The target is a YCII-related domain-containing protein from Kazachstania.

Target sequence: MTEWCVVVMDKPGAERKKYGSLHVTGIKPIIKAGILLSGGQINDESNPPKAVGSHLQIRADTKQDVVEMLQNDPFSRYGVWDIDNAIIYRLDCVYRERLDLTL

Starting nanobody, numbered sequentially along the chain: EVQLVESGGGLVQAGGSLRLSCAASGFTVSGNNMYWYRQAPGKEREWVAAIFPGGTTMYADSVKGRFTISRDNSKNTVYLQMNSLKPEDTAVYYCNVFLIIEEVPGEDYWGQGTQVTVSS

All structures and binding changes here are computed predictions, not measurements.

## Variant 1: position 56

The binder's T56, in CDR2, rests against target D65 and hydrogen bonds to E68. What is modeled is T to Y at position 56, and it appears to impair binding severely. No reliable complex emerges, perhaps because the ring is too large to fit against this helix. The starting sequence remains the working design.

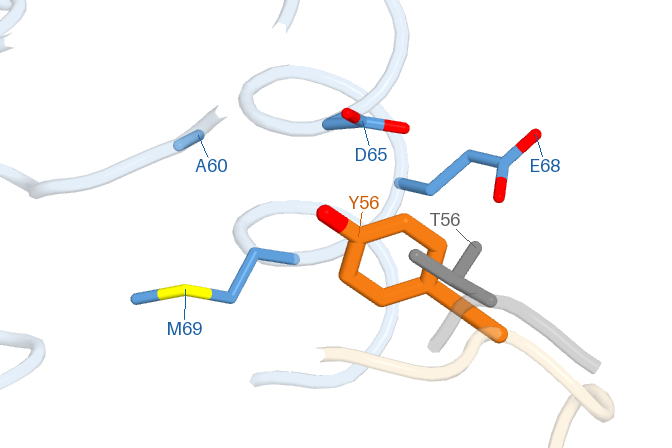
T to Y at position 56 near target D65, E68 and M69, with the old side chain gray, the new one orange and target residues blue. Throughout, dashed lines are the polar contacts of just the one model drawn; a bond that most other predictions lack is treated as absent in the text.

## Variant 2: positions 58 and 104

The mutations are M to L at position 58, which contacts target I35, A60 and M69, and V to G at position 104, a CDR3 site without steady contact. Per the model, the pair probably enhances recognition. L58 keeps those partners and adds target M1, while G104 makes no lasting contact. Leucine may fill this hydrophobic patch better, although a more flexible CDR3 could also contribute. Both mutations enter the working design.

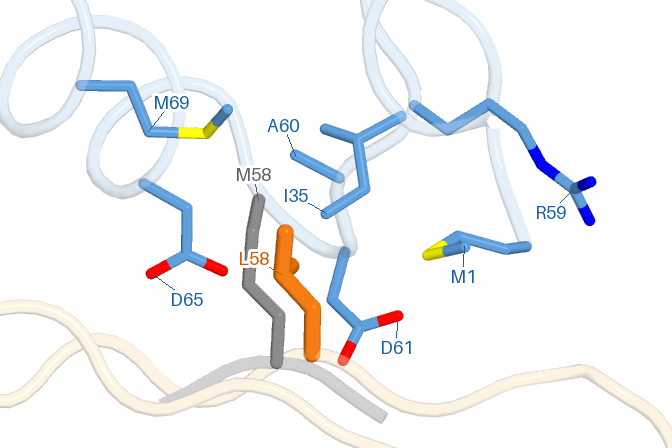
M to L at position 58 among target M1, I35, A60 and M69.

## Variant 3: position 108

The binder's D108, in CDR3, forms a salt bridge with target K32. If D to V at position 108 is tested, it is predicted to come out far behind the working design. The model finds no dependable placement. Valine cannot pair with lysine, which suggests that the charge matters.

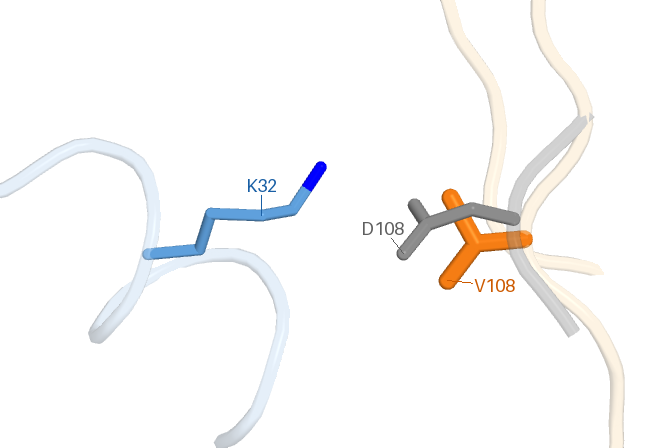
D to V at position 108 near target K32, overlaid on the earlier pose.

## Variant 4: position 53

The binder's P53, in CDR2, lies against target N72. It would seem that P to I at position 53 leaves predicted affinity about where it was. I53 makes no steady contact, and binder N33 loses its hydrogen bond to N72, but binder Y37 and N96 gain hydrogen bonds to K32. These changes may offset each other. The working design keeps proline.

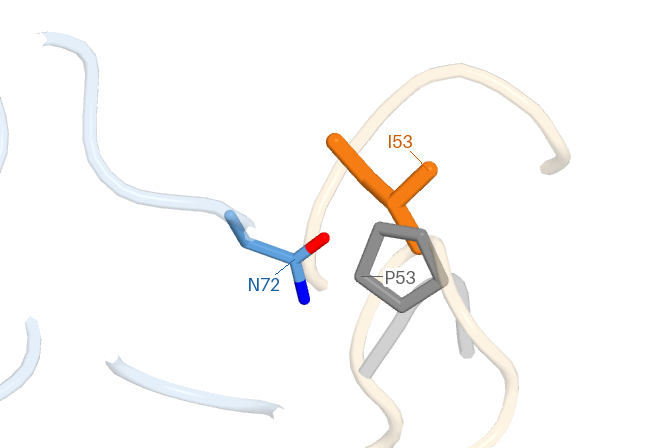
P to I at position 53 beside target N72.

## Variant 5: positions 58 and 98

The binder's L58 sits in the hydrophobic patch, and F98, in CDR3, covers target T25 and P29. Here the model is given L to T at position 58 and F to L at position 98, and binding appears to suffer greatly. The docking is uncertain. Both mutations shrink a nonpolar surface, so either could be responsible.

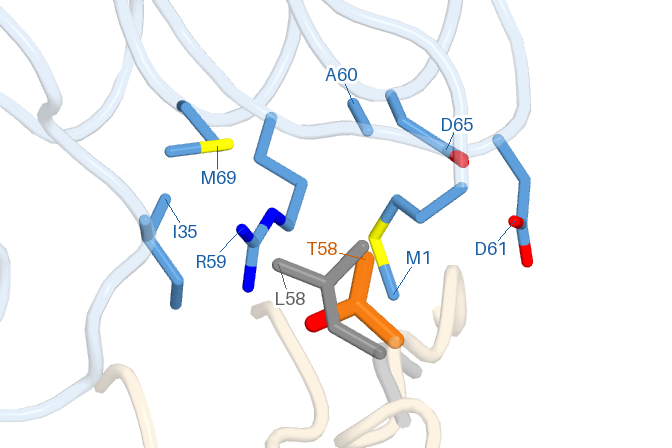
L to T at position 58 among target M1, I35, A60 and M69.

## Variant 6: position 56

The next mutation is T to N at position 56, where threonine meets target D65 and E68. Per the model, it probably impairs recognition. N56 touches only E68, without the hydrogen bond, and the binder also loses its N33 bond to N72 and its F52 contact with I30. Polarity alone seems insufficient here; threonine's compact, branched shape may count for more.

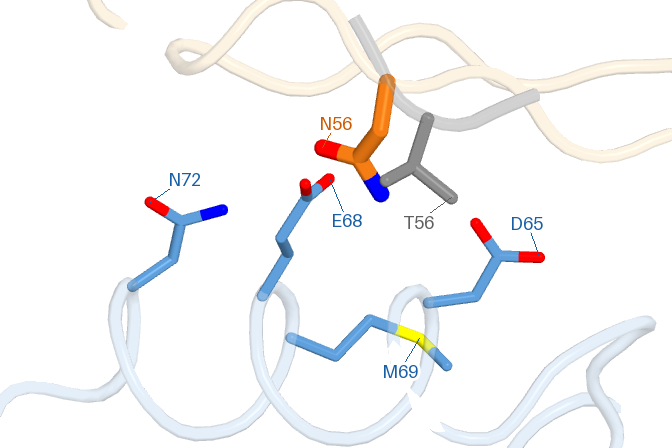
T to N at position 56 near target D65, E68 and M69.

## Variant 7: position 58

The binder's L58 is surrounded by target M1, I35, A60 and M69. A variant with L to K at position 58 is expected to finish far behind the working design. It yields no trustworthy complex, probably because burying a charge among nonpolar side chains is costly.

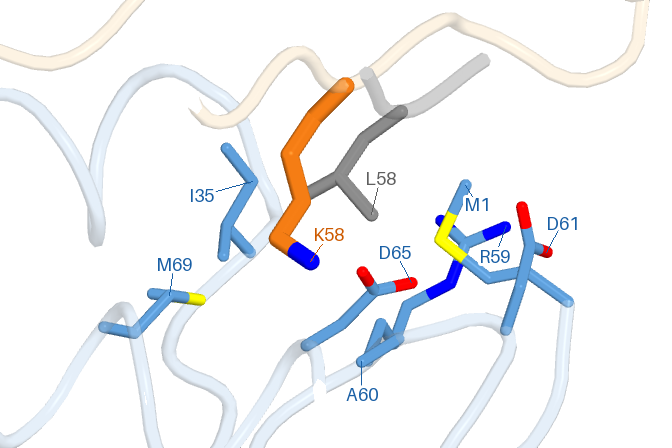
L to K at position 58 among target M1, I35, A60 and M69.

## Variant 8: positions 57 and 58

The mutations are T to R at position 57, which grazes target D61, and L to Q at position 58, in the hydrophobic patch. It would seem that they leave predicted affinity much lower. R57 finds no steady partner, and Q58 retains only M69, although binder I100 gains contact with L22. A polar amide in the patch is a plausible cause, but arginine's share is unknown.

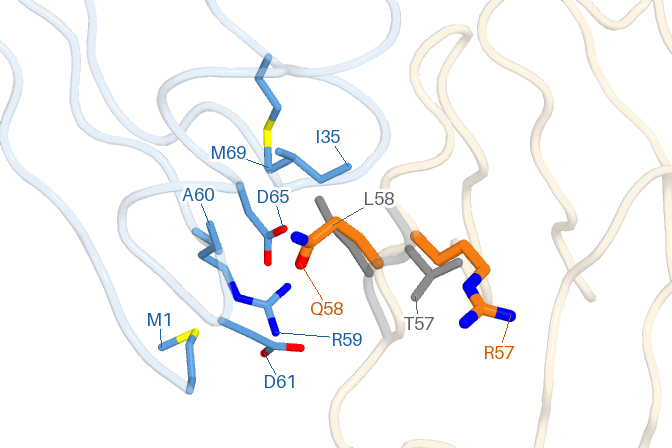
T to R at position 57 and L to Q at position 58 near target I35, D61 and M69.

## Variant 9: positions 96 and 106

In CDR3, N96 brushes target K32 and G106 brushes T25. The modeled change is N to A at position 96 with G to S at position 106, and it appears to weaken binding sharply. No clear binding arrangement results. Such light contacts do not explain the loss; the loop's shape may be disturbed.

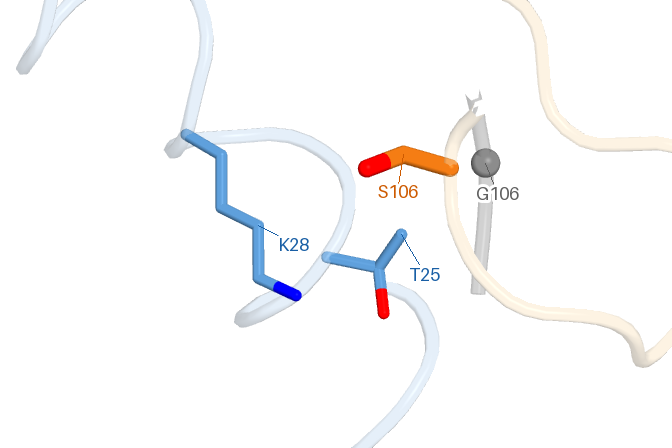
G to S at position 106 near target T25 and K28, overlaid on the earlier pose.

## Variant 10: position 56

T to V at position 56 replaces the hydroxyl of a binder residue that touches target D65 and hydrogen bonds to E68. Per the model, this probably enhances recognition. V56 gives up the bond but nestles against D65, E68 and M69. Unlike tyrosine and asparagine, valine preserves threonine's shape, and its extra methyl likely suits the neighboring methionine. V56 joins the working design.

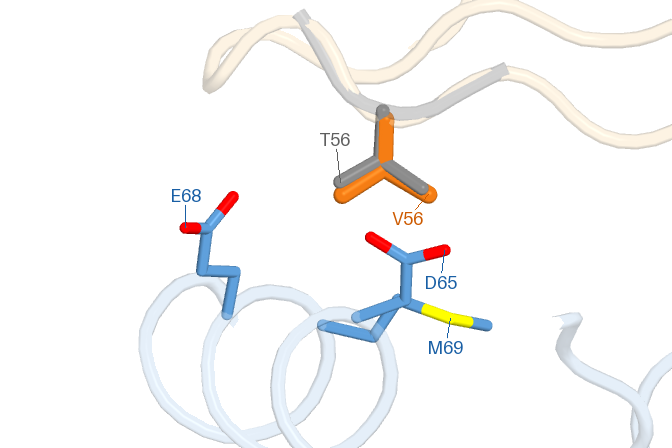
T to V at position 56 near target D65, E68 and M69.

## Variant 11: positions 35 and 106

The binder's Y35, in CDR1, lies over target P29 and A33, while G106 skims T25. If Y to T at position 35 and G to A at position 106 are tested, they are predicted to fall far behind the working design. The binder's placement becomes unreliable. Losing the ring may uncover the target helix, or the loop may need glycine.

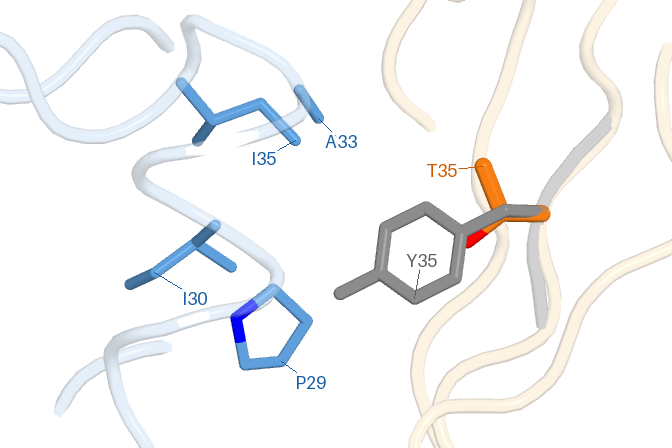
Y to T at position 35 near target P29 and A33, overlaid on the earlier pose.

## Variant 12: positions 52 and 108

The binder's F52, in CDR2, contacts target M69, and D108 pairs with K32. It would seem that F to I at position 52 with D to G at position 108 leaves modeled affinity far lower. No convincing complex forms. Removing the acid might suffice, as in variant 3, so isoleucine's effect is unresolved.

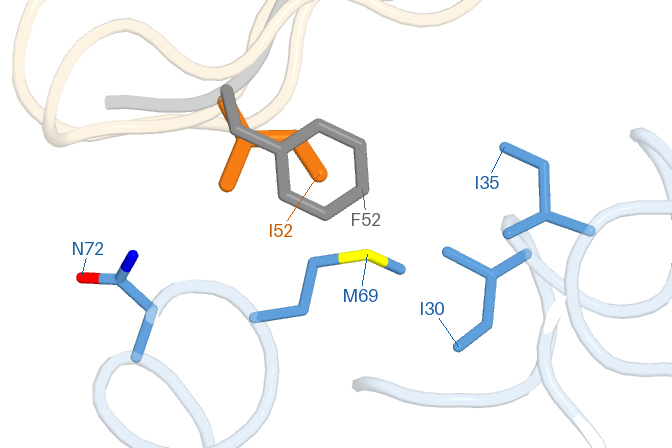
F to I at position 52 near target I30 and M69.

## Variant 13: positions 35 and 52

Y to A at position 35 removes the ring over target P29 and A33, and F to Y at position 52 adds a hydroxyl near M69. As modeled, the pair appears to damage binding badly. The model cannot settle on a placement. Losing Y35 is a shared suspect with variant 11, though neither variant isolates it.

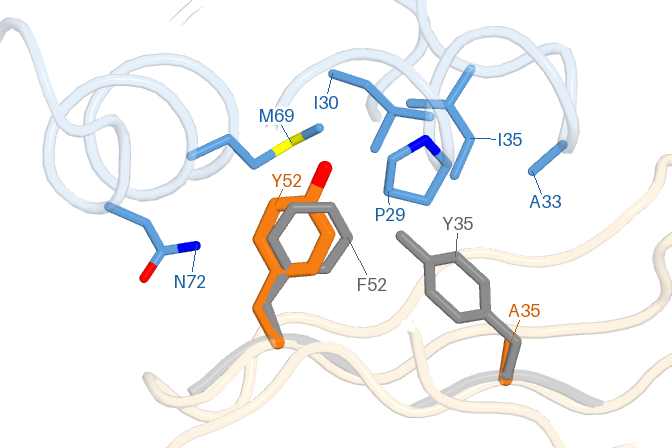
Y to A at position 35 and F to Y at position 52 near target P29, A33 and M69, overlaid on the earlier pose.

## Variant 14: position 98

The binder's F98 rests on target T25 and P29. Per the model, F to W at position 98 probably impairs recognition. W98 keeps P29 but trades T25 for K28, and binder Y37 gains contact with K32. The larger ring may sit less snugly on the helix.

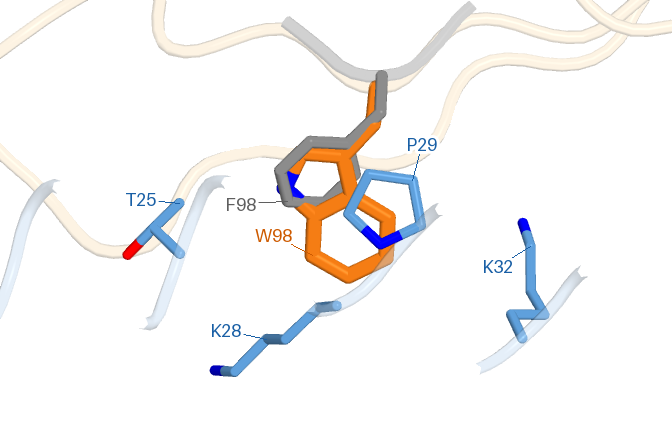
F to W at position 98 near target T25, K28 and P29.

## Variant 15: positions 58 and 100

The binder's L58 now contacts target I35, A60 and M69, and I100, in CDR3, contacts L22 and T25. Together, L to M at position 58 and I to T at position 100 are expected to trail the working design by a wide margin. M58 keeps the same partners, but T100 only grazes T25; binder V56 loses M69, while Y37 gains K32. Lost hydrophobic cover over L22 may matter, although the mutation at 58 also undoes part of variant 2.

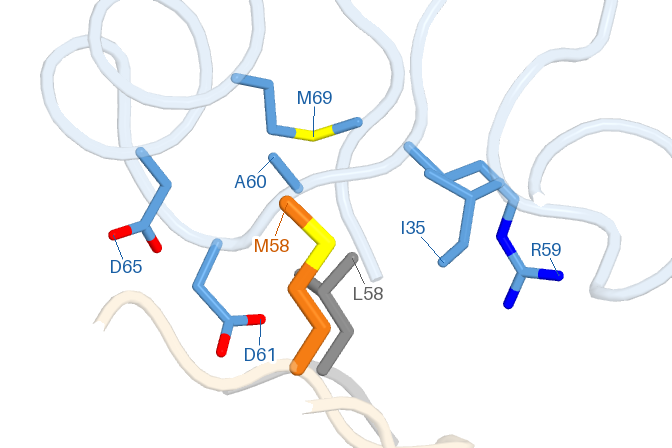
L to M at position 58 among target I35, A60 and M69.

## Variant 16: positions 52 and 105

The binder's F52 meets target M69, and P105, in CDR3, lightly touches T25 and K28. It would seem that F to P at position 52 with P to Y at position 105 leaves predicted affinity much lower. The complex is poorly defined. Proline removes the ring and may distort CDR2, while tyrosine could crowd the target helix.

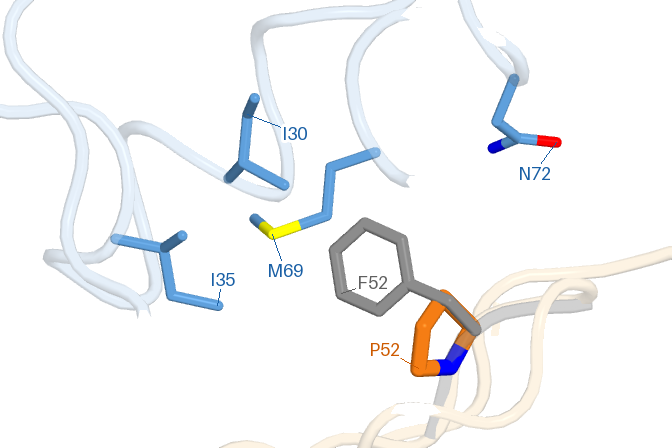
F to P at position 52 near target I30 and M69, overlaid on the earlier pose.

## Variant 17: positions 98 and 108

The binder's F98 contacts target T25 and P29, and D108 pairs with K32. What is modeled is F to W at position 98 with D to E at position 108, and it appears to impair binding. W98 again shifts toward K28, E108 preserves the salt bridge, and binder P105 gains a backbone hydrogen bond to T25. The outcome resembles that of tryptophan alone, suggesting that glutamate is tolerated.

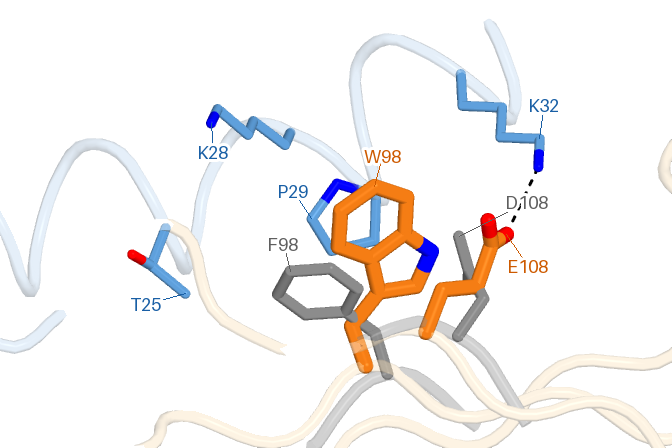
F to W at position 98 and D to E at position 108 near target K28, P29 and K32.

## Variant 18: positions 33 and 105

The mutations are N to T at position 33, a CDR1 site that hydrogen bonds to target N72, and P to S at position 105, which skims T25 and K28. Per the model, they probably enhance recognition. T33 only brushes N72, and S105 only brushes T25, so the contacts do not explain the gain. Both mutations are kept.

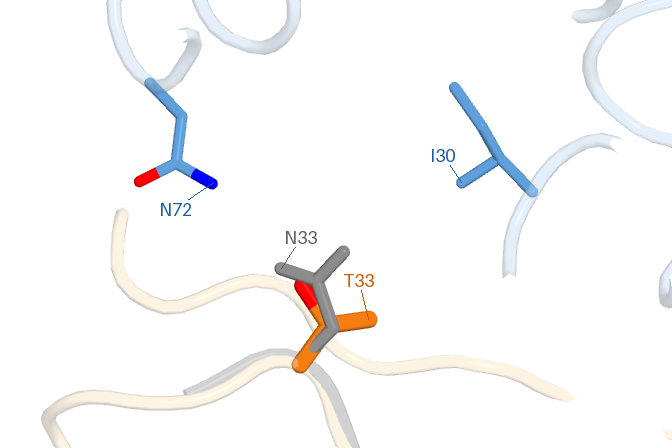
N to T at position 33 near target I30 and N72.

## What the target favors

Variant 18, carrying T33, V56, L58, G104 and S105, is the best design overall. It has a confidently modeled interface and is predicted to bind far better than the start.

Final sequence: EVQLVESGGGLVQAGGSLRLSCAASGFTVSGNTMYWYRQAPGKEREWVAAIFPGGVTLYADSVKGRFTISRDNSKNTVYLQMNSLKPEDTAVYYCNVFLIIEEGSGEDYWGQGTQVTVSS

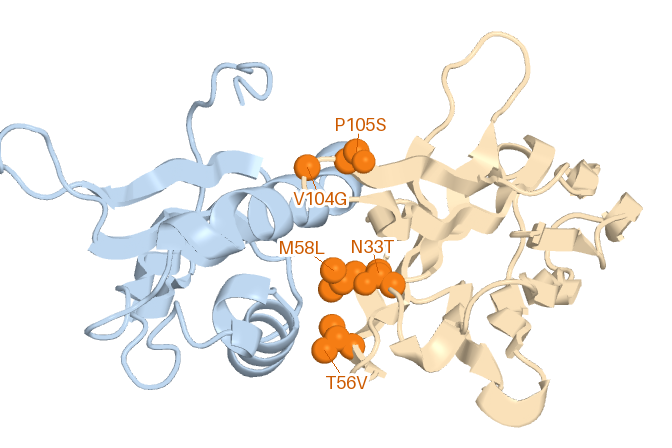
The final complex, with the target pale blue, the binder pale orange and side chains that differ from the start as orange spheres.

The predictions favor a largely hydrophobic binding face. Leucine suits binder position 58, against target M1, I35, A60 and M69, and small, branched valine suits position 56. The preferred design retains Y35 and F98 over target P29, F52 against I30 and M69, and I100 against L22, although among these only position 98 is varied alone. Framework Y37 and W47, never varied, cover target A33.

Charge pairs complete the interface. Position 108 appears to need an acid for target K32, while the untested binder D61 and K64 pair with target R59 and D61, respectively.

The predictions argue against tyrosine or asparagine at 56, lysine and probably other polar residues at 58, tryptophan at 98, and a neutral residue at 108. Replacing Y35, F52, I100 or G106 also looks risky, though that evidence comes only from paired mutations.